Mutating a nanobody against a Fusobacterium protein

The target is a dinitrogenase iron-molybdenum cofactor biosynthesis domain-containing protein from Fusobacterium.

Target sequence: MKKVVAFPTRDGVNIEKHFGHSDKFFICVIENGVVSAQGITEELEKAHGAAAKLLKEKDVNVVITGHIASTVFEAIKNNGAEIIFGAEGNIEDAIKAYIQGTIVCKGKEEYVHHYTDHSHGECCKAK

Starting nanobody binder, numbered sequentially along its chain: QVQLQESGGGLVQAGGSLRLSCAASGNPSGRRSLGWYRQAPGKEREFVAAIFLRGFTSYADSVKGRFTISRDNAKNTVYLQMNSLKPEDTAVYYCASPINGYWGQGTQVTVSS

In silico complex, binder last:
């Protein structure tokens, strides 16, 4: 069974706690429990939907992430990819956990977040 | 952009050993996760071995216990030590990062019986 797994990252080593803070992906191909390919993508284009577009172009079937905005989550689901929430820490450790079947998907309510289009991070100043 | 150059291929008797080298050059920030792949005549290219940035290694079942991948970060070089070679190991060996689309030109390994 072949899986193409992506992890949002900035440093290519660790999973970003929030998908939207990442500027690239670590991608690996897993076939029958063996990692047969791996790489780190170029930095994402600064355009709407760039992450989902890149993930589709790379034939990603599984995204393993921490927190994620609901709009991005839906775009990835529309690609037909599975999403595992609430992951953190080292990507290589997460790959081992995924292959061993010990990786745990946390709750959607806790890790998928809704944001308004006109929000720009001033919620502490909301009136 | 990354350029990859393989070396160390050649003709060897069955049971013998070879060490392949992959020198990575060009943009150092683009070189992250390199692996070895091989293609025998009339067959599809197949995975041989990979080494992750933090040292995790992965091997095809057909080479486990016989081949060892390693890396020298100071020289930006990845190695494949091939022991107990068999005629079925005959192939062109490529150093690559397939996700990024970087491939070397390959080095021929021929194992005679």
């Amino acid at each position: 069974m072949k899986k193409v797994v992506a992890f949002p990252t900035r440093d290519g080593v660790n999973i970003e706690k929030h998908f939207g803070h990442s500027d690239k992906f670590f991608i690996c191909v897993i076939e029958n429990g063996v990692v047969s390919a791996q790489g780190i993508t170029e930095e994402l284009e600064k355009a709407h939907g760039a992450a989902a577009k890149l993930l589709k172009e790379k034939d990603v079937n599984v995204v393993i992430t921490g927190h994620i905005a609901s709009t991005v989550f839906e775009a990835i689901k529309n690609n037909g990819a599975e999403i595992i929430f609430g992951a953190e820490g080292n990507i290589e450790d997460a790959i081992k956990a995924y292959i061993q079947g010990t990786i745990v998907c946390k709750g959607k309510e806790e890790y998928v977040h809704h944001y308004t289009d006109h929000s720009h991070g001033e919620c502490c100043k909301a009136k | 952009q990354v350029q990859l150059q393989e070396s160390g291929g050649g003709l060897v008797q069955a049971g013998g050993s070879l060490r392949l080298s992959c020198a990575a050059s060009g943009n150092p920030s683009g070189r992250r996760s390199l692996g070895w792949y091989r293609q025998a005549p009339g067959k599809e290219r197949e995975f041989v071995a990979a080494i992750f940035l933090r040292g995790f290694t992965s091997y095809a079942d057909s080479v486990k216990g016989r081949f060892t991948i390693s890396r020298d970060n100071a020289k930006n070089t990845v190695y494949l030590q091939m022991n107990s070679l068999k005629p079925e190991d005959t192939a062109v060996y490529y150093c690559a990062s397939p996700i990024n689309g970087y491939w070397g030109q390959g080095t021929q390994v021929t194992v005679s019986s």

All structures and binding outcomes here are computational estimates, and none has been measured.

1. What does S58T/Y59N/I99T do to the starting design? Prediction: Binding is far weaker, and the start remains the current lead. The variant has no reliable bound pose. In the lead, binder Ser58 in CDR2 hydrogen-bonds to the backbone of target Val35, binder Tyr59 grazes target Val34, and binder Ile99 in CDR3 lies against target Ile27, Ala37, Gln38 and Gly39. A smaller, polar threonine may suit that last, mostly nonpolar patch poorly, though no mutation is isolated.

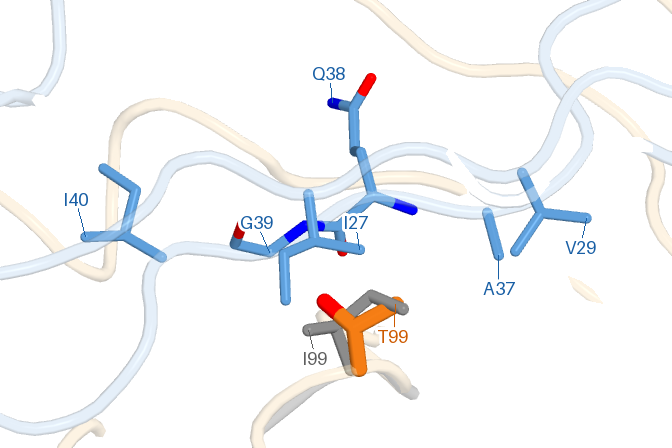
I99T near target Ile27, Val29 and Ala37 to Ile40, with the old side chain gray, the new one orange and target residues blue. The close-ups each come from a single predicted structure, whose polar contacts are dashed; the discussion ignores those that don't recur across predictions.

2. How does F52L/I99F compare with the current lead? Prediction: The calculation disfavors it. Binder Phe52 touches target Phe26, Val35, Gln38, Glu92 and Ile95, whereas leucine keeps only Gln38 and Glu92. Binder Phe99 retains the isoleucine's contacts and adds target Val29, but binder Pro98 slips off target Ala37. Either mutation could be responsible, and the pair is set aside.

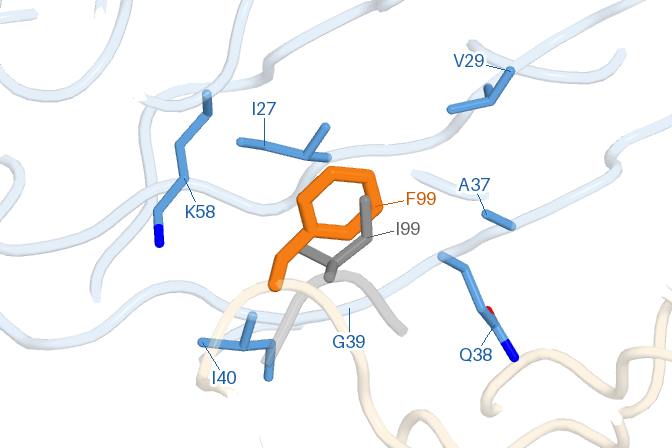
I99F beside target Ile27, Val29, Ala37 to Ile40 and Lys58.

3. What follows from F52L/L53I? Prediction: The modelled interface improves, and this becomes the current lead. Binder Leu52 again keeps only target Gln38 and Glu92. Where binder Leu53 merely brushes target Val13 and Glu92, isoleucine packs against the former and bonds to the latter through its own backbone. Binder Phe56 also gains contacts with target Glu92, as it does in step 2. The comparison suggests that Ile53 helps here, that Phe99 hurts there, or both.

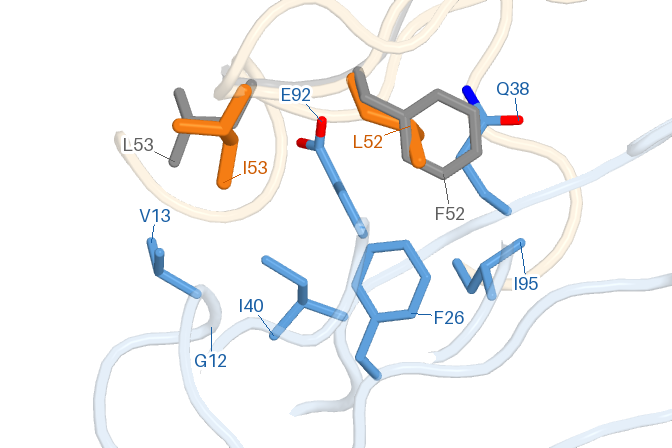
F52L/L53I among target Val13, Phe26, Gln38, Glu92 and Ile95.

4. What is the effect of G35M/P98Y/I99R? Prediction: It is strongly disfavored, with no dependable pose. In the lead, binder Gly35 has no lasting target contact, while binder Pro98 and Ile99 both rest on target Ala37. Arginine would bring charge to a nonpolar patch, and replacing proline or glycine could alter the nanobody's local shape, but these possible causes cannot be separated.

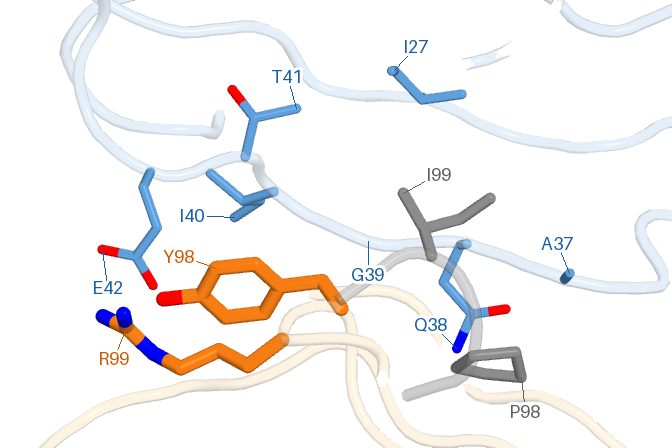
P98Y/I99R laid onto the earlier pose, near target Ile27 and Ala37 to Glu42.

5. How does G30S/I99L fare? Prediction: Binding is weaker, so the lead stands. Binder position 30 makes no steady contact as either residue. Binder Leu99 keeps target Ile27, Ala37 and Gln38 and reaches Val29, but gives up target Gly39 and the bond from its own backbone to target Lys58. That trade may be costly in this setting, although serine could also restrict the CDR1 loop.

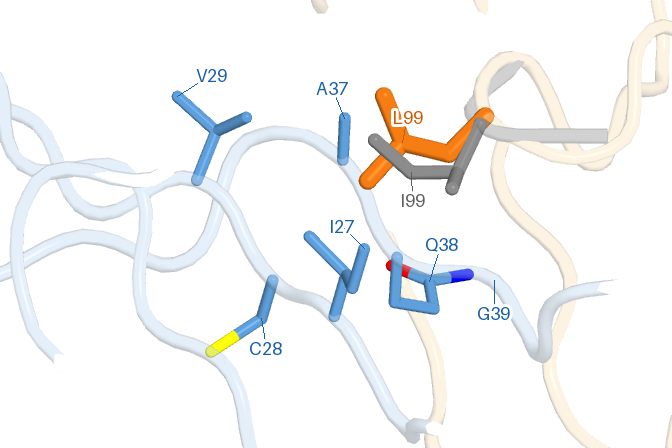
I99L with target Ile27 to Val29 and Ala37 to Gly39.

6. What does N100D do alone? Prediction: The calculation favors it, and it joins the current lead. Like the asparagine, binder Asp100 hydrogen-bonds to the backbone of target Ile40, and it also packs against target Gly39 and Ile40. Binder Ile99 loses target Ala37 but gains a backbone-to-backbone bond with target Gln38. A carboxylate is a good hydrogen-bond acceptor and may seat CDR3 better along this target strand.

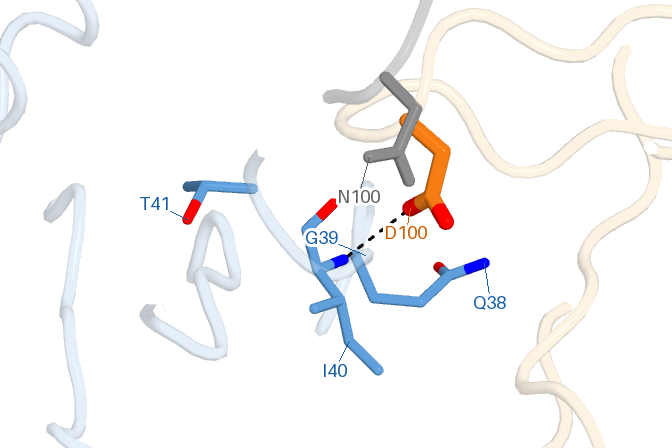
N100D alongside target Gln38, Gly39, Ile40 and Thr41.

7. What happens with R31L? Prediction: The modelled interface deteriorates sharply, and the arginine stays. Binder Arg31 has no persistent target contact in the lead, yet the leucine variant cannot be placed with confidence. The contacts do not explain this result.

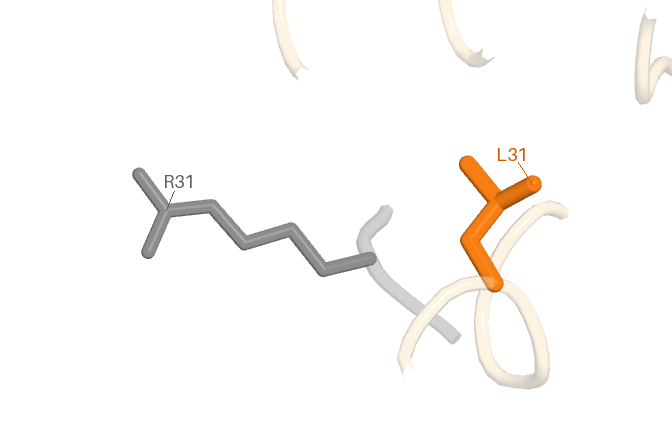
R31L laid onto the earlier pose, with no target residue near enough to draw.

8. Where does R32N/F56S/I99L stand against the lead? Prediction: Binding is stronger, and all three mutations are carried forward. The pose shifts. Binder Asn32 lightly touches target Gln38 to Ile40, where the lead's arginine has no steady contact. Binder Ser56 abandons the phenylalanine's contacts with target Val35, Glu92 and Lys96, and binder Leu99 covers target Ile27, Val29, Ala37 and Gln38. Binder Leu52 and Ile53 leave target Glu92 and Val13, while binder Arg31 and Ser33 form backbone-to-backbone bonds with target Ile40 and Gln38, respectively. This pairing may outweigh the lost packing. I99L also appears in the disfavored step 5, so the credit belongs to the combination.

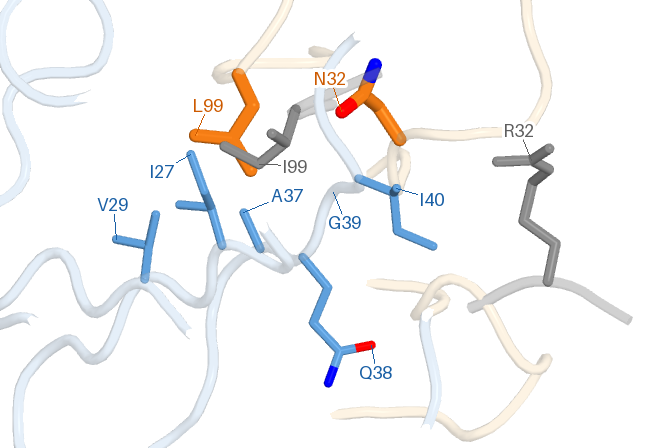
R32N/I99L near target Ile27, Val29 and Ala37 to Ile40.

9. What comes of L52A/R54Q? Prediction: The pair is disfavored. Binder Leu52 now spans target Val35, Ala37 and Gln38, and alanine reaches only the last. Binder Gln54 lacks the arginine's hydrogen bond to the backbone of target Gly12. Between them, binder Ile53 loses target Phe26 and Gln38, suggesting that the shorter side chains loosen this whole stretch of CDR2.

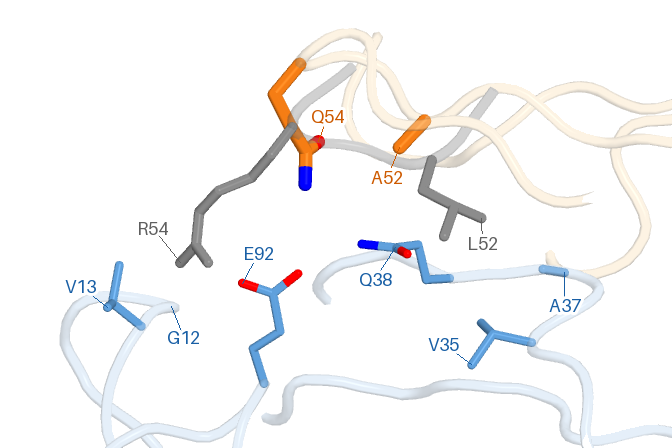
L52A/R54Q with target Gly12, Val13, Val35, Ala37, Gln38 and Glu92.

10. How does the interface respond to S58W? Prediction: Binding is much weaker. Tryptophan rests on target Val35 but does not reproduce the hydrogen bond from binder Ser58 to that residue's backbone. Binder Leu52 also loses target Ala37, and binder Ile53 loses target Gln38. This lone mutation suggests that a small hydroxyl fits against the strand, where a bulky ring displaces CDR2.

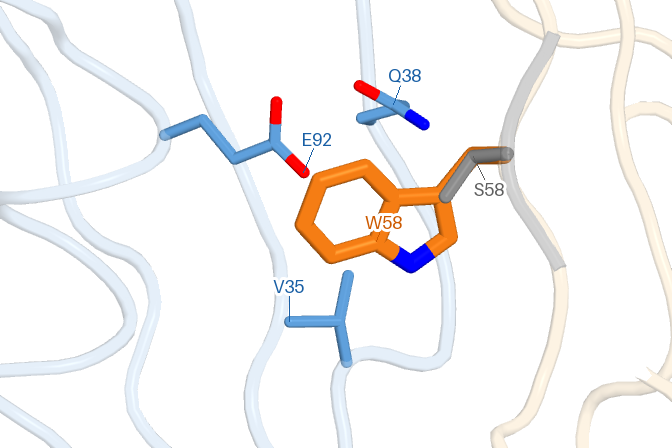
S58W near target Val35, Gln38 and Glu92, with the old binder laid onto the new pose.

11. What does R31M/I53T/S58Y bring? Prediction: The modelled interface deteriorates greatly. The pose moves, and binder positions 31 and 33 lose their backbone pairing with target Ile40 and Gln38. Binder Thr53 only skims target Gln38, whereas isoleucine covers target Phe26, Gln38 and Ile40. Binder Tyr58 touches target Val34 and Val35 without the serine's hydrogen bond. Several anchors go together, so each may contribute.

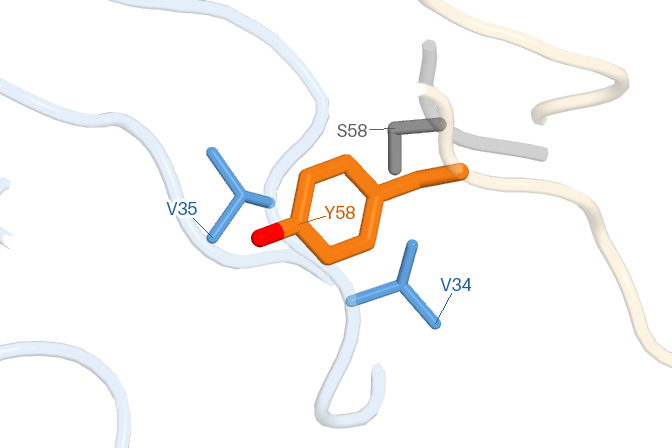
S58Y beside target Val34 and Val35.

12. How does I53G/Y59K/P98W compare? Prediction: The calculation heavily disfavors it. Binder Trp98 reaches target Val4, Val29 and Ala37, well beyond the proline's light touch, but binder Leu99 loses the latter two, as though the neighbours compete for one surface. Binder Gly53 keeps none of the isoleucine's contacts, and binder Lys59, like tyrosine, only grazes target Val34. Binder Arg31 loses its backbone bond, and new CDR1 contacts with target Gly39 and Ile40 apparently fail to compensate.

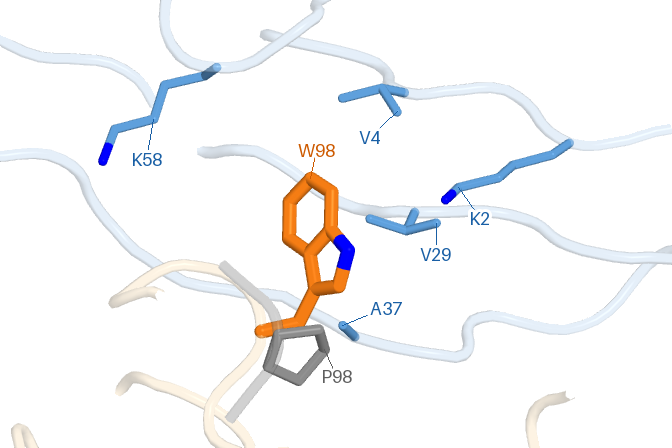
P98W among target Lys2, Val4, Val29, Ala37 and Lys58.

13. What is expected of I53V/S58I? Prediction: Binding is far weaker. Binder Val53, one carbon smaller than isoleucine, holds target Gln38 but no longer reaches Phe26 or Ile40. Binder Ile58 touches target Val34 and has no hydroxyl for the bond to target Val35. Both losses plausibly matter, even though binder Asn32 gains contacts with target Gly39 and Ile40.

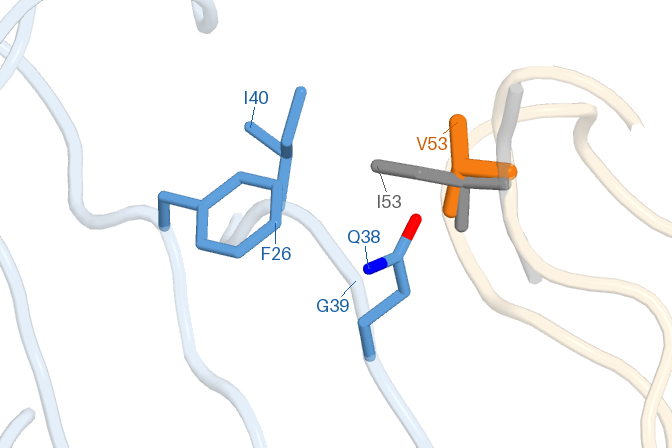
I53V with target Phe26, Gln38, Gly39 and Ile40.

14. What results from N32S/L52F/I53L? Prediction: The modelled interface deteriorates. Binder position 32 remains peripheral, and binder Phe52 covers the same target Val35, Ala37 and Gln38 as leucine. The clear change is at binder position 53, where leucine has none of the isoleucine's steady contacts. The cause could be the leucine itself or the mutations accompanying it.

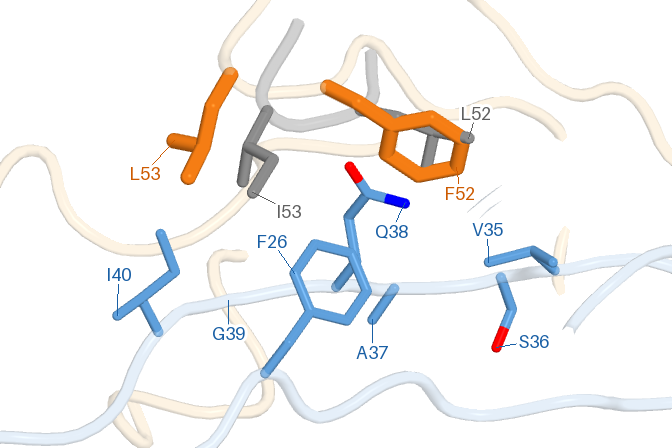
L52F/I53L near target Phe26 and Val35 to Ile40.

15. What does I53L do by itself? Prediction: Binding is essentially unchanged, and the lead keeps isoleucine. Binder Leu53 preserves the packing with target Phe26, Gln38 and Ile40 and its backbone's bond to Gln38, and adds target Gly39. Either side chain seems to fill this site, so the loss in step 14 probably involves the other mutations, perhaps crowding by binder Phe52.

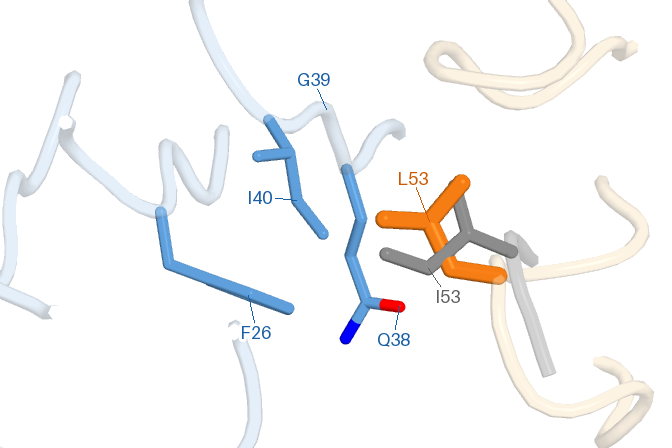
I53L beside target Phe26, Gln38, Gly39 and Ile40.

16. How does L52N/I53S fare? Prediction: It is strongly disfavored, and no trustworthy pose emerges. In the lead, binder Leu52 and Ile53 together cover target Phe26, Val35, Ala37, Gln38 and Ile40. Asparagine and serine are costlier to remove from water and probably make poor partners for this largely hydrophobic surface.

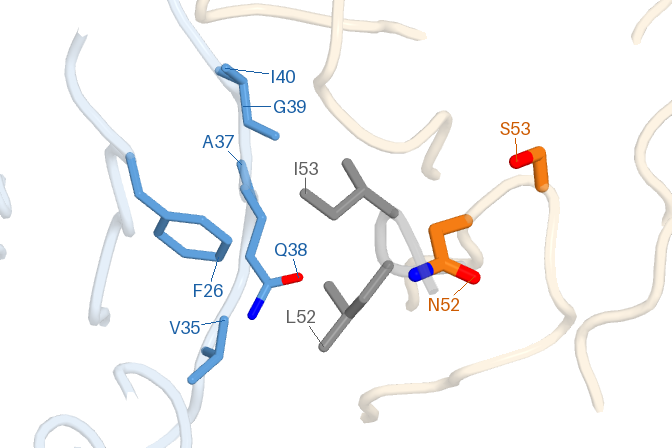
L52N/I53S laid onto the earlier pose, near target Phe26, Val35 and Ala37 to Ile40.

17. What happens with S33V/P98L/L99W? Prediction: Binding is much weaker, with the pose left uncertain. Binder Ser33 bonds to the backbone of target Gln38 through both its backbone and its hydroxyl, a group valine lacks. Tryptophan may overfill the site of binder Leu99 by target Ile27 and Val29, and losing binder Pro98 may relax CDR3. None of these effects is isolated.

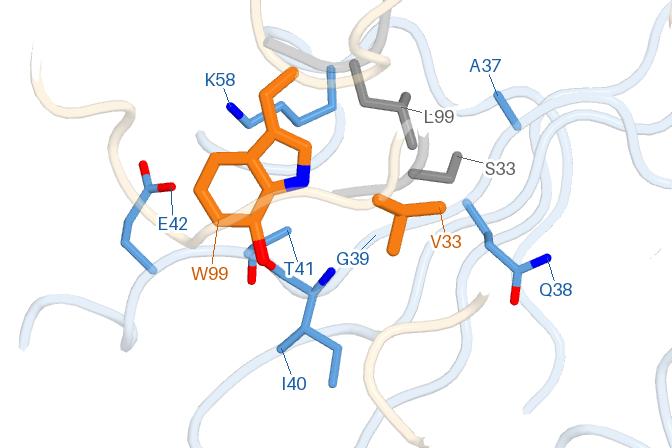
S33V/L99W with target Ala37 to Glu42 and Lys58.

18. What is the effect of N32L/R54P/Y59R? Prediction: The calculation disfavors it. Binder Leu32 turns a glancing contact into packing on target Gly39, and binder position 59 still only brushes target Val34. Proline removes the bond from binder Arg54 to target Gly12, and binder Leu52 loses target Ala37. The missing bond or a more constrained CDR2 could account for the decline.

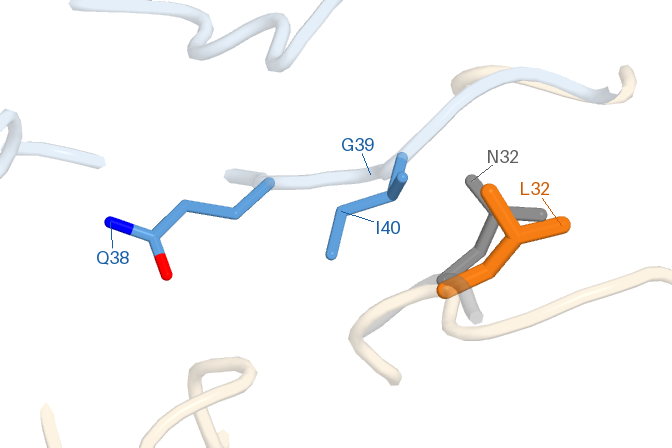
N32L alongside target Gln38, Gly39 and Ile40.

19. How does N32F/L99Y compare with the lead? Prediction: The modelled interface deteriorates. Binder Phe32 engages the target no more than asparagine does. Binder Tyr99 keeps target Ile27 but exchanges Val29, Ala37 and Gln38 for Gly39 and Lys58, while binder Leu52 loses target Ala37. The ring may fit this patch less well than leucine, though N32F could contribute.

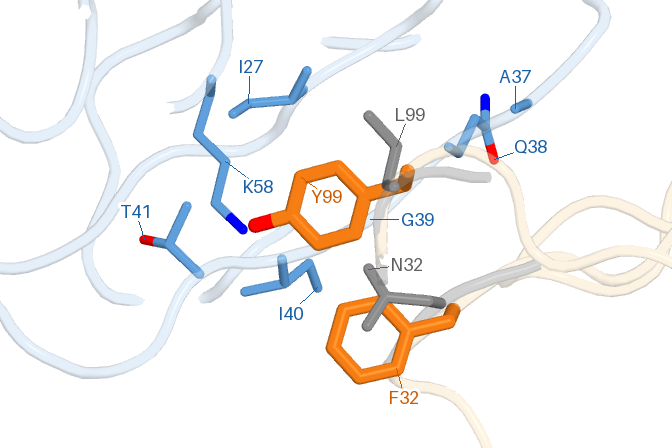
N32F/L99Y near target Ile27, Ala37 to Thr41 and Lys58.

The best design overall is the lead from step 8, which carries R32N/F52L/L53I/F56S/I99L/N100D. Its predicted binding is far stronger than that of the start, and its interface is modelled with confidence.

Final sequence: QVQLQESGGGLVQAGGSLRLSCAASGNPSGRNSLGWYRQAPGKEREFVAAILIRGSTSYADSVKGRFTISRDNAKNTVYLQMNSLKPEDTAVYYCASPLDGYWGQGTQVTVSS

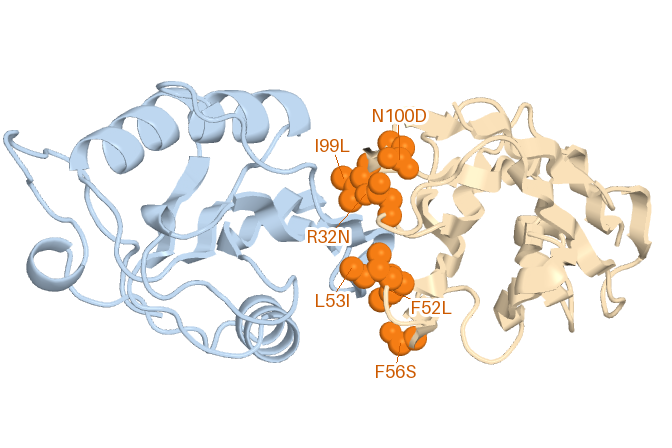
The whole final complex, with the target pale blue, the binder pale orange and side chains that differ from the start as orange spheres.

For this target, the predictions favor a binder that hydrogen-bonds along the backbone from target Val35 to Ile40. Binder Ser58, Tyr37, Ser33 and Arg31 bond to target Val35, Ser36, Gln38 and Ile40, respectively, and binder Arg54 adds a bond to target Gly12. A small hydroxyl side chain appears to suit binder position 58, and perhaps 33. Single mutations support aspartate over asparagine at 100 and arginine over leucine at 31.

Around these bonds, the predictions favor medium-sized aliphatic side chains: binder Leu52 over target Val35 and Ala37, isoleucine or leucine at 53 against target Phe26 and Ile40, and leucine or isoleucine at 99, depending on the accompanying mutations, against target Ile27. The binder's framework Phe47 adds packing on target Val34 and Ser36.

The calculations argue against bulk at binder position 58. They also disfavor small or polar residues at 52 and 53, aromatic or polar residues at 99, and replacing binder Arg54 or Pro98, though that evidence comes only from combined mutations. Extra contact from a larger side chain is generally not predicted to pay when it displaces a neighbour or costs a bond to the target's backbone.